Designing a nanobody against an HrcA-type DNA-binding domain

The site posed a problem of mixed chemistry: nonpolar helix surfaces lay among acidic and basic side chains, beside a polar N-terminal stretch. A binder had to cover the greasy parts without leaving nearby charges short of partners. The target was a winged helix-turn-helix transcription repressor HrcA DNA-binding domain-containing protein from Vulcanisaeta, possibly a single domain of it. All structures and outcomes here were computed, and none was checked by experiment.

Target sequence: MESSYDSRIRSIMQALHSLAAIDRERAIKLEDLARIVGMGVDDVKNVINKLKTLGYVNVTNDSVHLTSTAIIKLSSIYC

Starting nanobody: EVKLVESGGGLVQPGGSLRLSCAASGSIIDLLSMGWYRQTPGKQRDLVADINIVGETNYGDSVKGRFTISRDNTKNTVYLQMNSLKPEDTAVYYCYGSDFGGRHYWGQGTQVTVSS

Predicted complex (target, then binder):
Amino acid sequence: MESSYDSRIRSIMQALHSLAAIDRERAIKLEDLARIVGMGVDDVKNVINKLKTLGYVNVTNDSVHLTSTAIIKLSSIYC
Amino acid sequence: EVKLVESGGGLVQPGGSLRLSCAASGSIIDLLSMGWYRQTPGKQRDLVADINIVGETNYGDSVKGRFTISRDNTKNTVYLQMNSLKPEDTAVYYCYGSDFGGRHYWGQGTQVTVSS
């Protein structure tokens, strides 16, 4: 059984991939991402901060996009 | 190809301790969750503990307070510290993982036997 935190991480990563949030120019505002995945903004910020520390995303001006490393890893899973 | 390899099982006396390790190797794919299930003959695999990439943990009721799961994300390795072992903990312990796409991976299992 997938934990609720696992579900949140998957939703965020899948949304960023599906929306092509792959660089600063295509970054998604955290408030918009929260709306898209159906999470509270503080929950998204919490998860995003942990993913940033792990090297999966970059955060700039309250917007988020996948790192080059994450794009490569997700490509082997989603495509 | 992701491969999960368990180690650290064996025979131990009641009240003793064991530490299990499981390493994921092969693919560049990171695992979102890693953990342990255990199985006795004729029964279903039961959750022992799991931990995700951000450190959130779950424990089976019968092991809470006695077992501690931890994870090294840089090595894709999960550890299970088992303390205060009881004969009821005797089982084959299987390493488990899931990736960001929801695909599941299982190790071959390691025997843990708690007996006087």
């Amino acid at each position: 059984m997938e934990s609720s935190y696992d579900s949140r991480i998957r939703s965020i990563m899948q949304a960023l991939h599906s929306l092509a949030a792959i660089d600063r120019e295509r970054a998604i505002k955290l408030e918009d991402l929260a709306r898209i995945v159906g999470m509270g903004v503080d929950d998204v910020k919490n998860v995003i901060n942990k993913l940033k520390t792990l090297g999966y995303v970059n955060v700039t001006n309250d917007s988020v996009h996948l790192t080059s490393t994450a794009i490569i890893k997700l490509s082997s899973i989603y495509c | 190809e992701v491969k999960l390899v368990e180690s650290g099982g064996g025979l131990v006396q009641p009240g003793g301790s064991l530490r299990l390790s499981c390493a994921a190797s092969g693919s560049i794919i990171d695992l979102l969750s890693m953990g342990w299930y255990r199985q006795t003959p004729g029964k279903q695999r039961d959750l022992v503990a799991d931990i995700n990439i951000v450190g959130e943990t779950n424990y089976g009721d019968s092991v809470k307070g006695r077992f501690t799961i931890s994870r090294d994300n840089t090595k894709n390795t999960v550890y299970l510290q088992m303390n205060s072992l009881k004969p009821e903990d005797t089982a084959v312990y299987y390493c488990y993982g899931s990736d960001f796409g929801g695909r599941h991976y299982w190790g071959q299992g390691t025997q843990v036997t708690v007996s006087s």

Numbering runs sequentially along each chain, with no antibody scheme. Every replacement was in the nanobody, and the residues it contacted belong to the target. The starting design, which engaged the site through all three CDR loops, was the first baseline.

G101L replaced a CDR3 glycine that only brushed the target's Arg10, Ile77 and Tyr78. The design ranked lower. Leucine lay against Gln14, Ile77 and Tyr78, so added contact was not enough; the loop may have needed glycine's flexibility or small size.

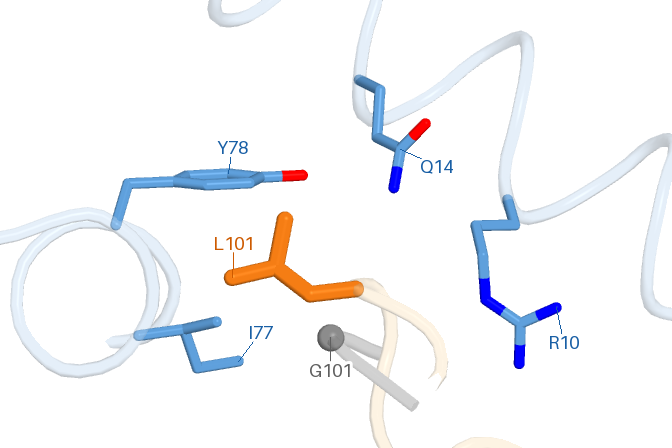
G101L near the target's Arg10, Gln14, Ile77 and Tyr78, with the old residue gray, the new one orange and the target's residues blue. Dashes in these pictures mark polar contacts in a single prediction; the text counts only contacts that most of the models share.

I29L/D99N/G102R altered Ile29 in CDR1 and Asp99 in CDR3, both resting on the target's Ile77, and Gly102, which grazed Arg10. Asp99 also made a backbone hydrogen bond with Arg10. Predicted affinity fell sharply, and no reliable pose emerged. Removing an acid and adding a base near Arg10 may have been unfavorable, though no replacement was isolated.

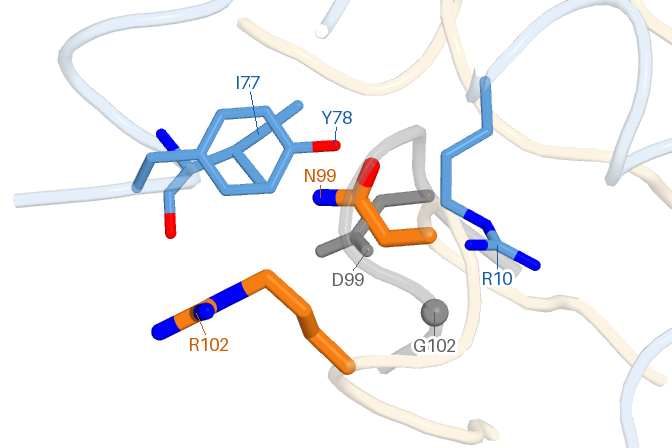
D99N and G102R with the target's Arg10, Ile77 and Tyr78.

L31F enlarged a CDR1 leucine with no consistent target contact. The ranking was essentially unchanged, and the baseline stayed. Phenylalanine found no lasting partner either, which probably explained the indifference.

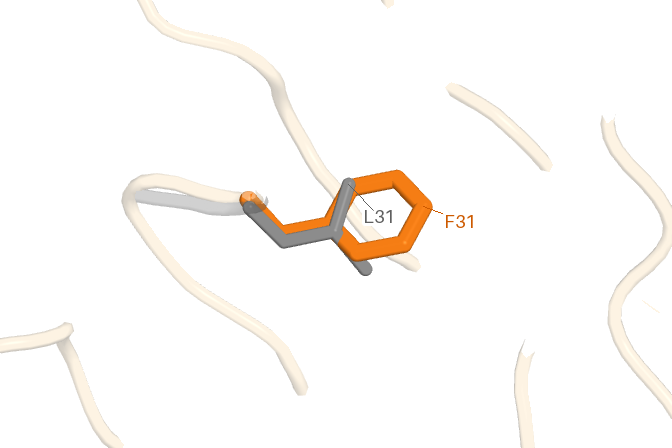
L31F, with no target residue near enough to draw.

S33R/N52Y replaced Ser33 in CDR1 and Asn52 in CDR2, both hydrogen-bonded to the target's Asp6. The pair was predicted to weaken binding. Arginine formed a salt bridge with Asp6, while tyrosine leaned on Tyr5 and Asp6. Compact hydrogen-bond donors may have suited this carboxylate better than bulky ones.

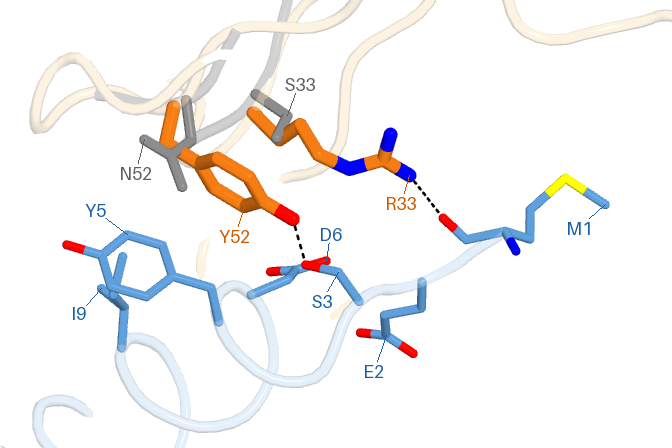
S33R and N52Y around the target's Tyr5 and Asp6.

D30N/L32G/G101A changed Gly101 along with two CDR1 residues. Asp30 had a salt bridge to the target's Lys73 and a hydrogen bond to Tyr56, while Leu32 covered Asp6, Ile9 and Arg10. The design was far inferior by the score and could not be placed with confidence. Losing both a charge pair and nonpolar cover was a plausible cause, although the alanine could have contributed.

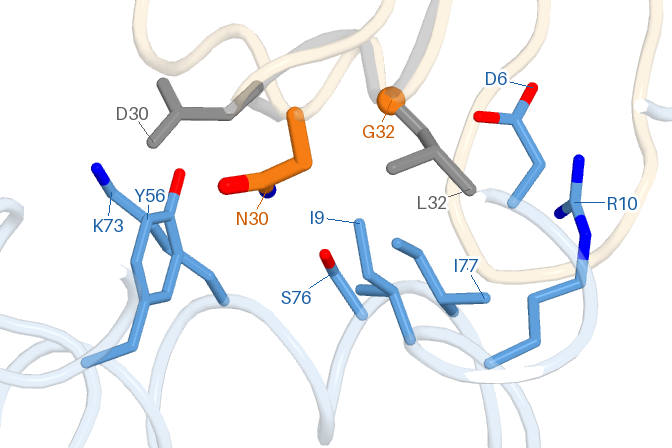
D30N and L32G laid onto the earlier pose, near the target's Asp6, Ile9, Arg10, Tyr56 and Lys73.

L31F/V54F combined the CDR1 phenylalanine with a replacement of Val54 in CDR2, which touched the target's Tyr5, Ile9 and Lys50. This design was predicted to bind better and became the baseline. Phe54 kept those neighbors and reached Val47, Leu51 and Leu54, while Phe31 still lacked a steady contact. Since L31F alone had been neutral, the gain probably came from the larger ring filling a hydrophobic patch.

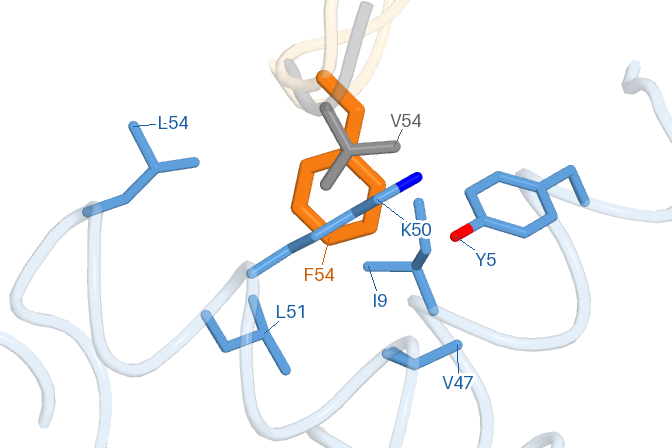
V54F among the target's Tyr5, Ile9, Val47, Lys50, Leu51 and Leu54.

F54V/D99K put valine back at that patch and reversed the charge of Asp99, whose backbone bonded to the target's Arg10. It ranked far lower. Valine reached only Ile9 and Lys50, and the binder's Ile53 lost the target's Leu54. Lys99 kept the backbone bond but brought a positive charge near Arg10, so both replacements may have cost something.

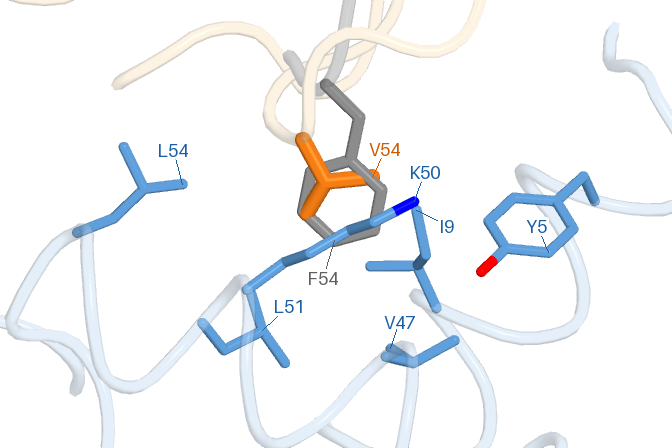
F54V with the target's Ile9, Val47, Lys50, Leu51 and Leu54.

L32E put an acid where leucine had covered the target's Asp6, Ile9 and Arg10. Predicted affinity fell. Glutamate still touched Ile9 but sat close to Asp6, and the binder's Asp99 lost its backbone bond to Arg10. Repulsion between the carboxylates was the likely reason.

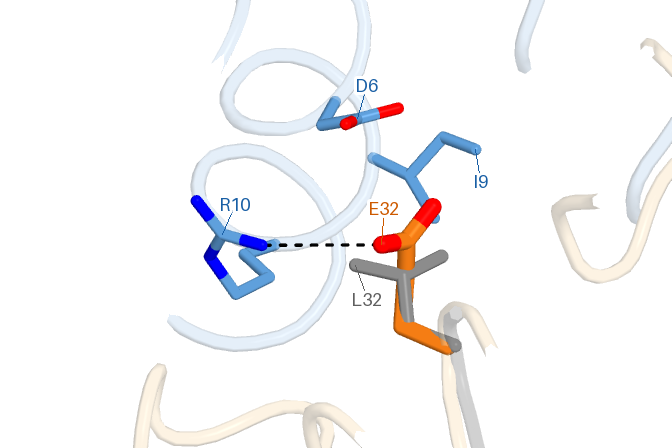
L32E beside the target's Asp6, Ile9 and Arg10.

I29L/D30L/L32R changed the same leucine, together with Ile29, lightly touching the target's Ser76 and Ile77, and Asp30, bonded to Tyr56 and Lys73. The design was predicted to bind much worse, with no dependable pose. Leu30 could not make the salt bridge, and arginine at 32, though complementary to Asp6, would also have neighbored Arg10. Their separate effects remained unknown.

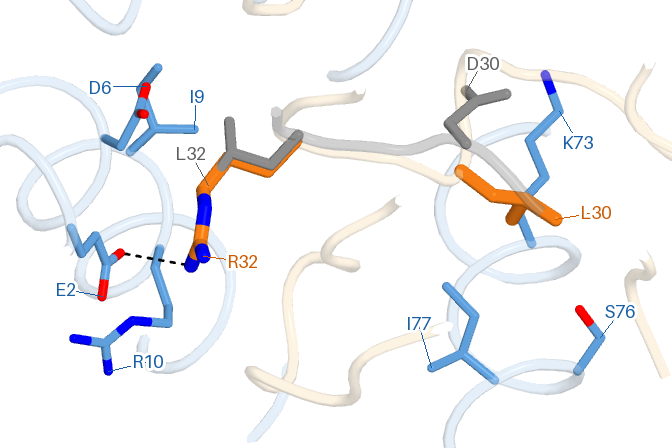
D30L and L32R near the target's Asp6, Ile9, Arg10 and Lys73.

F100R replaced a CDR3 ring that nestled against the target's Met13, Tyr56 and Leu74, with backbone bonds to Arg10 and Tyr78. This replacement was predicted to weaken binding greatly, and the pose became uncertain. A charged side chain was probably a poor match for a largely nonpolar hollow beside Arg10.

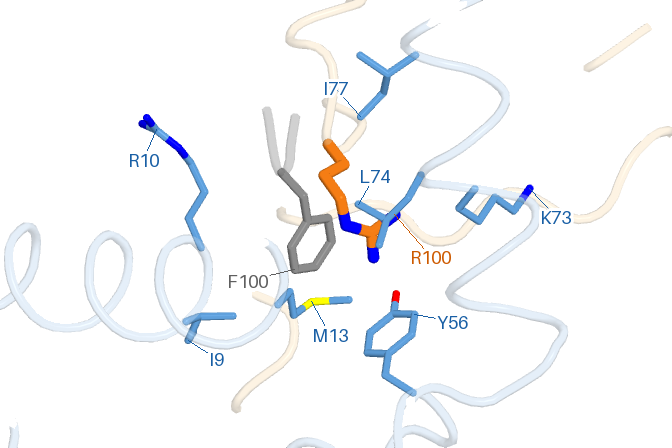
F100R with the target's Arg10, Met13, Tyr56 and Leu74.

F100W offered the same hollow a larger ring. It ranked about level with the baseline and was not kept. Tryptophan retained the target's Met13, Tyr56 and Leu74 and also lay against Ile9, Arg10 and Ile77, but the binder's Ser33 lost its bond to Asp6. The hollow apparently accepted either aromatic without rewarding extra size.

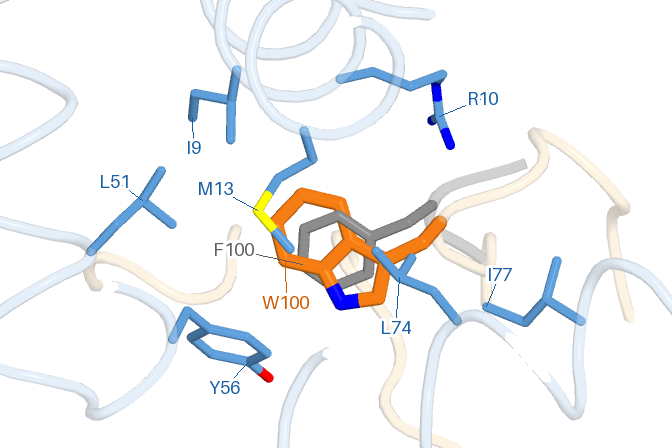
F100W among the target's Ile9, Arg10, Met13, Tyr56, Leu74 and Ile77.

N52M exchanged the CDR2 amide bonded to the target's Asp6 for a nonpolar chain. The design was markedly inferior by the score, and its placement was unreliable. Methionine could not supply that side-chain hydrogen bond. Together with the earlier tyrosine variant, this suggested a need for a small polar residue here.

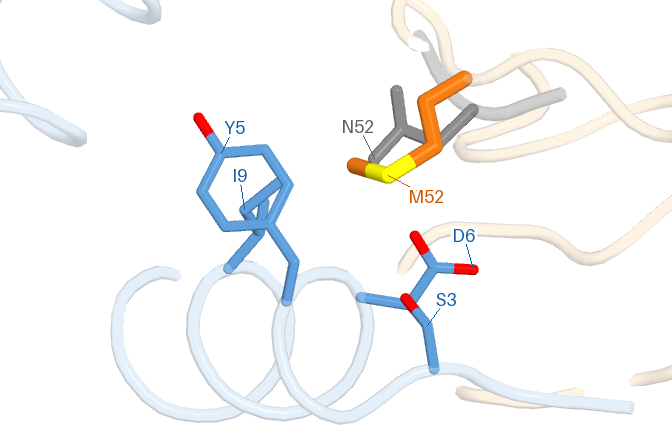
N52M near the target's Ser3, Tyr5, Asp6 and Ile9.

I28P replaced a CDR1 isoleucine that only skimmed the target's Lys73. Predicted affinity rose, and this design became the baseline. Proline made just as little contact, but the pose shifted. The binder's Phe31 now met Met13 and Tyr56 and made a backbone bond with Tyr5, while Asp30 lost its bond to Tyr56 and Leu32 left Asp6. Proline restricts the backbone, so it may have acted by reshaping the loop.

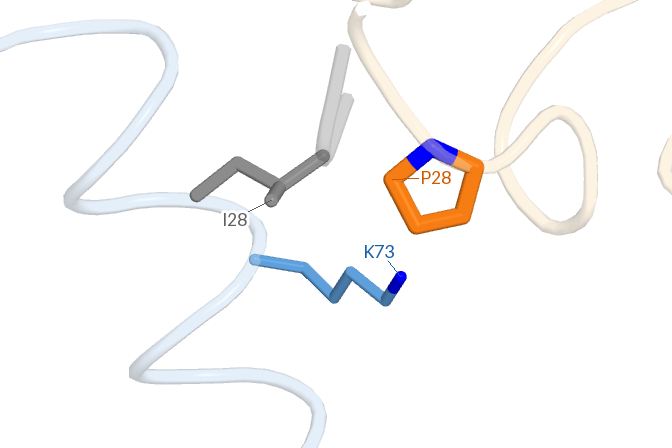
I28P near the target's Lys73, with the old binder laid onto the new pose.

N58R/S98V/H104E changed Asn58 in CDR2, which had no steady contact, and two CDR3 residues: Ser98, grazing the target's Ser3, Ser4 and Tyr5, and His104, resting on Glu2. The design was superior by the score and took over as the baseline. Arg58 lay along Met1 and hydrogen-bonded to the backbone of Glu2, Val98 met Ser4, and Glu104 had no lasting partner. In the binder's framework, Leu47 gained contact with Met1 through Ser3, while Tyr37 lost a bond to Met1. A better hold on the target's N-terminus seemed likely, but no single replacement could be credited.

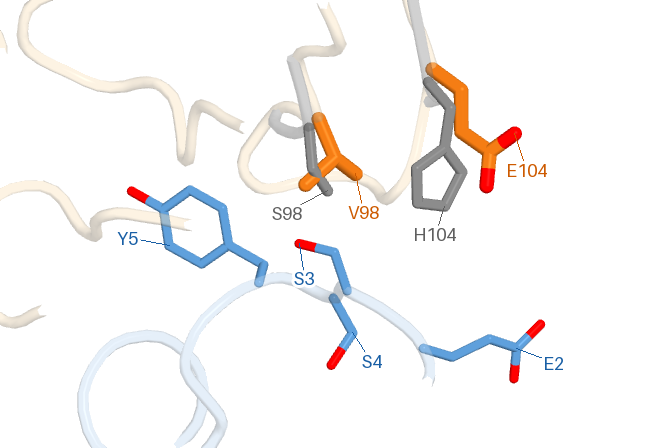
S98V and H104E with the target's Glu2, Ser3, Ser4 and Tyr5.

P28D/E56M replaced the proline at the edge of the target's Lys73 and a CDR2 glutamate that formed salt bridges with Arg8 and Lys50, despite lying near Asp6. It ranked lower. Asp28 paired with Lys73 and Met56 touched Tyr5, but the pose moved again, and the binder's Phe31 and Tyr37 lost their bonds to Tyr5 and Ser3. The new charge pair apparently did not make up for losing the proline, the glutamate's salt bridges, or both.

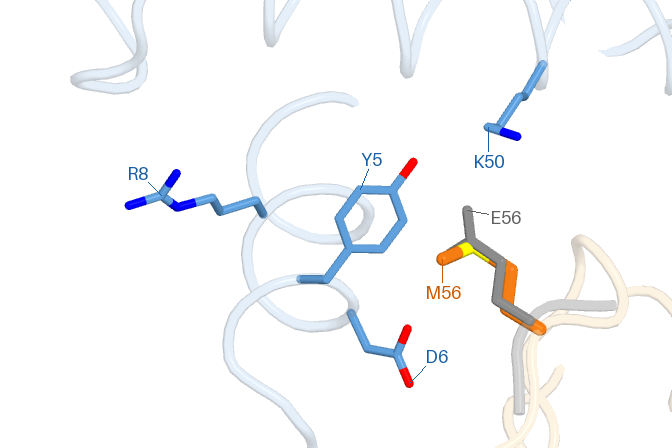
E56M among the target's Tyr5, Asp6, Arg8 and Lys50.

V98D put an acid in place of the valine against the target's Ser4. Predicted affinity fell steeply. Asp98 formed a salt bridge with Arg10, and the binder's Asp99 and Phe100 gained backbone bonds, yet Phe31 and Tyr37 again lost theirs to Tyr5 and Ser3. The charge may have favored an arrangement that sacrificed the hold on the N-terminus.

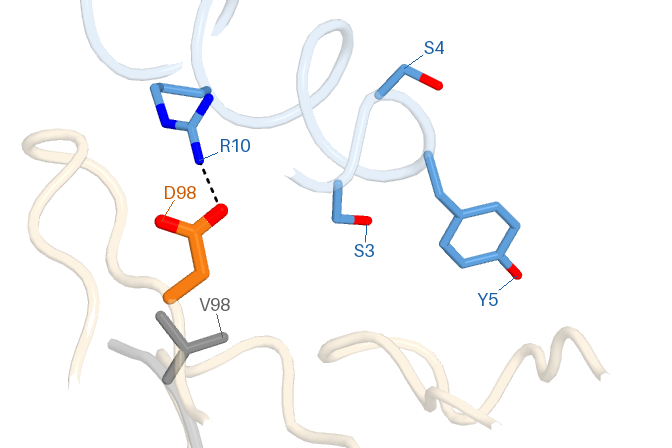
V98D with the target's Ser3, Ser4, Tyr5 and Arg10.

The best design carried I28P/L31F/V54F/N58R/S98V/H104E. It was predicted to bind far better than the start, with a confidently modelled interface.

Final nanobody: EVKLVESGGGLVQPGGSLRLSCAASGSPIDFLSMGWYRQTPGKQRDLVADINIFGETRYGDSVKGRFTISRDNTKNTVYLQMNSLKPEDTAVYYCYGVDFGGREYWGQGTQVTVSS

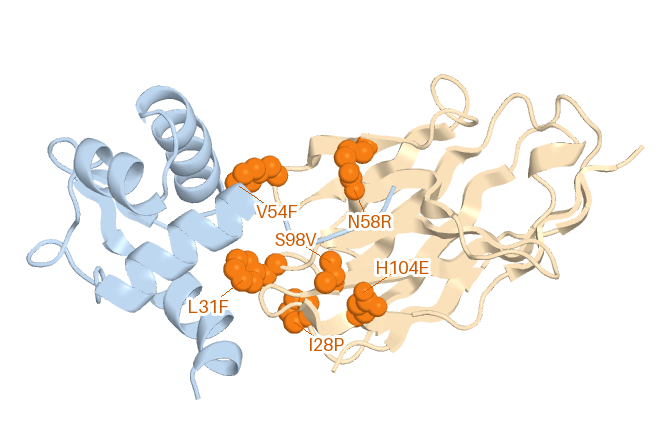
The whole final complex, with the target pale blue, the binder pale orange and side chains that differ from the start as orange spheres.

For this target, the predictions favored aromatic side chains on the nonpolar surfaces. The binder's Phe54, flanked by Ile53, filled the patch around the target's Ile9, Val47, Leu51 and Leu54. Phe100 covered Met13, Leu74 and Ile77, and Phe31 joined it on Met13 and Leu74 in the pose that came with Pro28. Around these, the predictions favored matched polar partners: the binder's Asn52 for Asp6, Asp30 for Lys73, and Glu56 for Arg8 and Lys50, although those acids were only replaced alongside other residues. The target's N-terminal stretch was held by the binder's Tyr37, Leu47, Asp50, Arg58, Tyr96 and an uncharged Val98.

The predictions disfavored arginine at binder position 100, acids at 32 and 98, methionine at 52 and leucine at 101. New salt bridges were no guarantee of progress, since several appeared in designs that lost existing hydrogen bonds and ranked lower.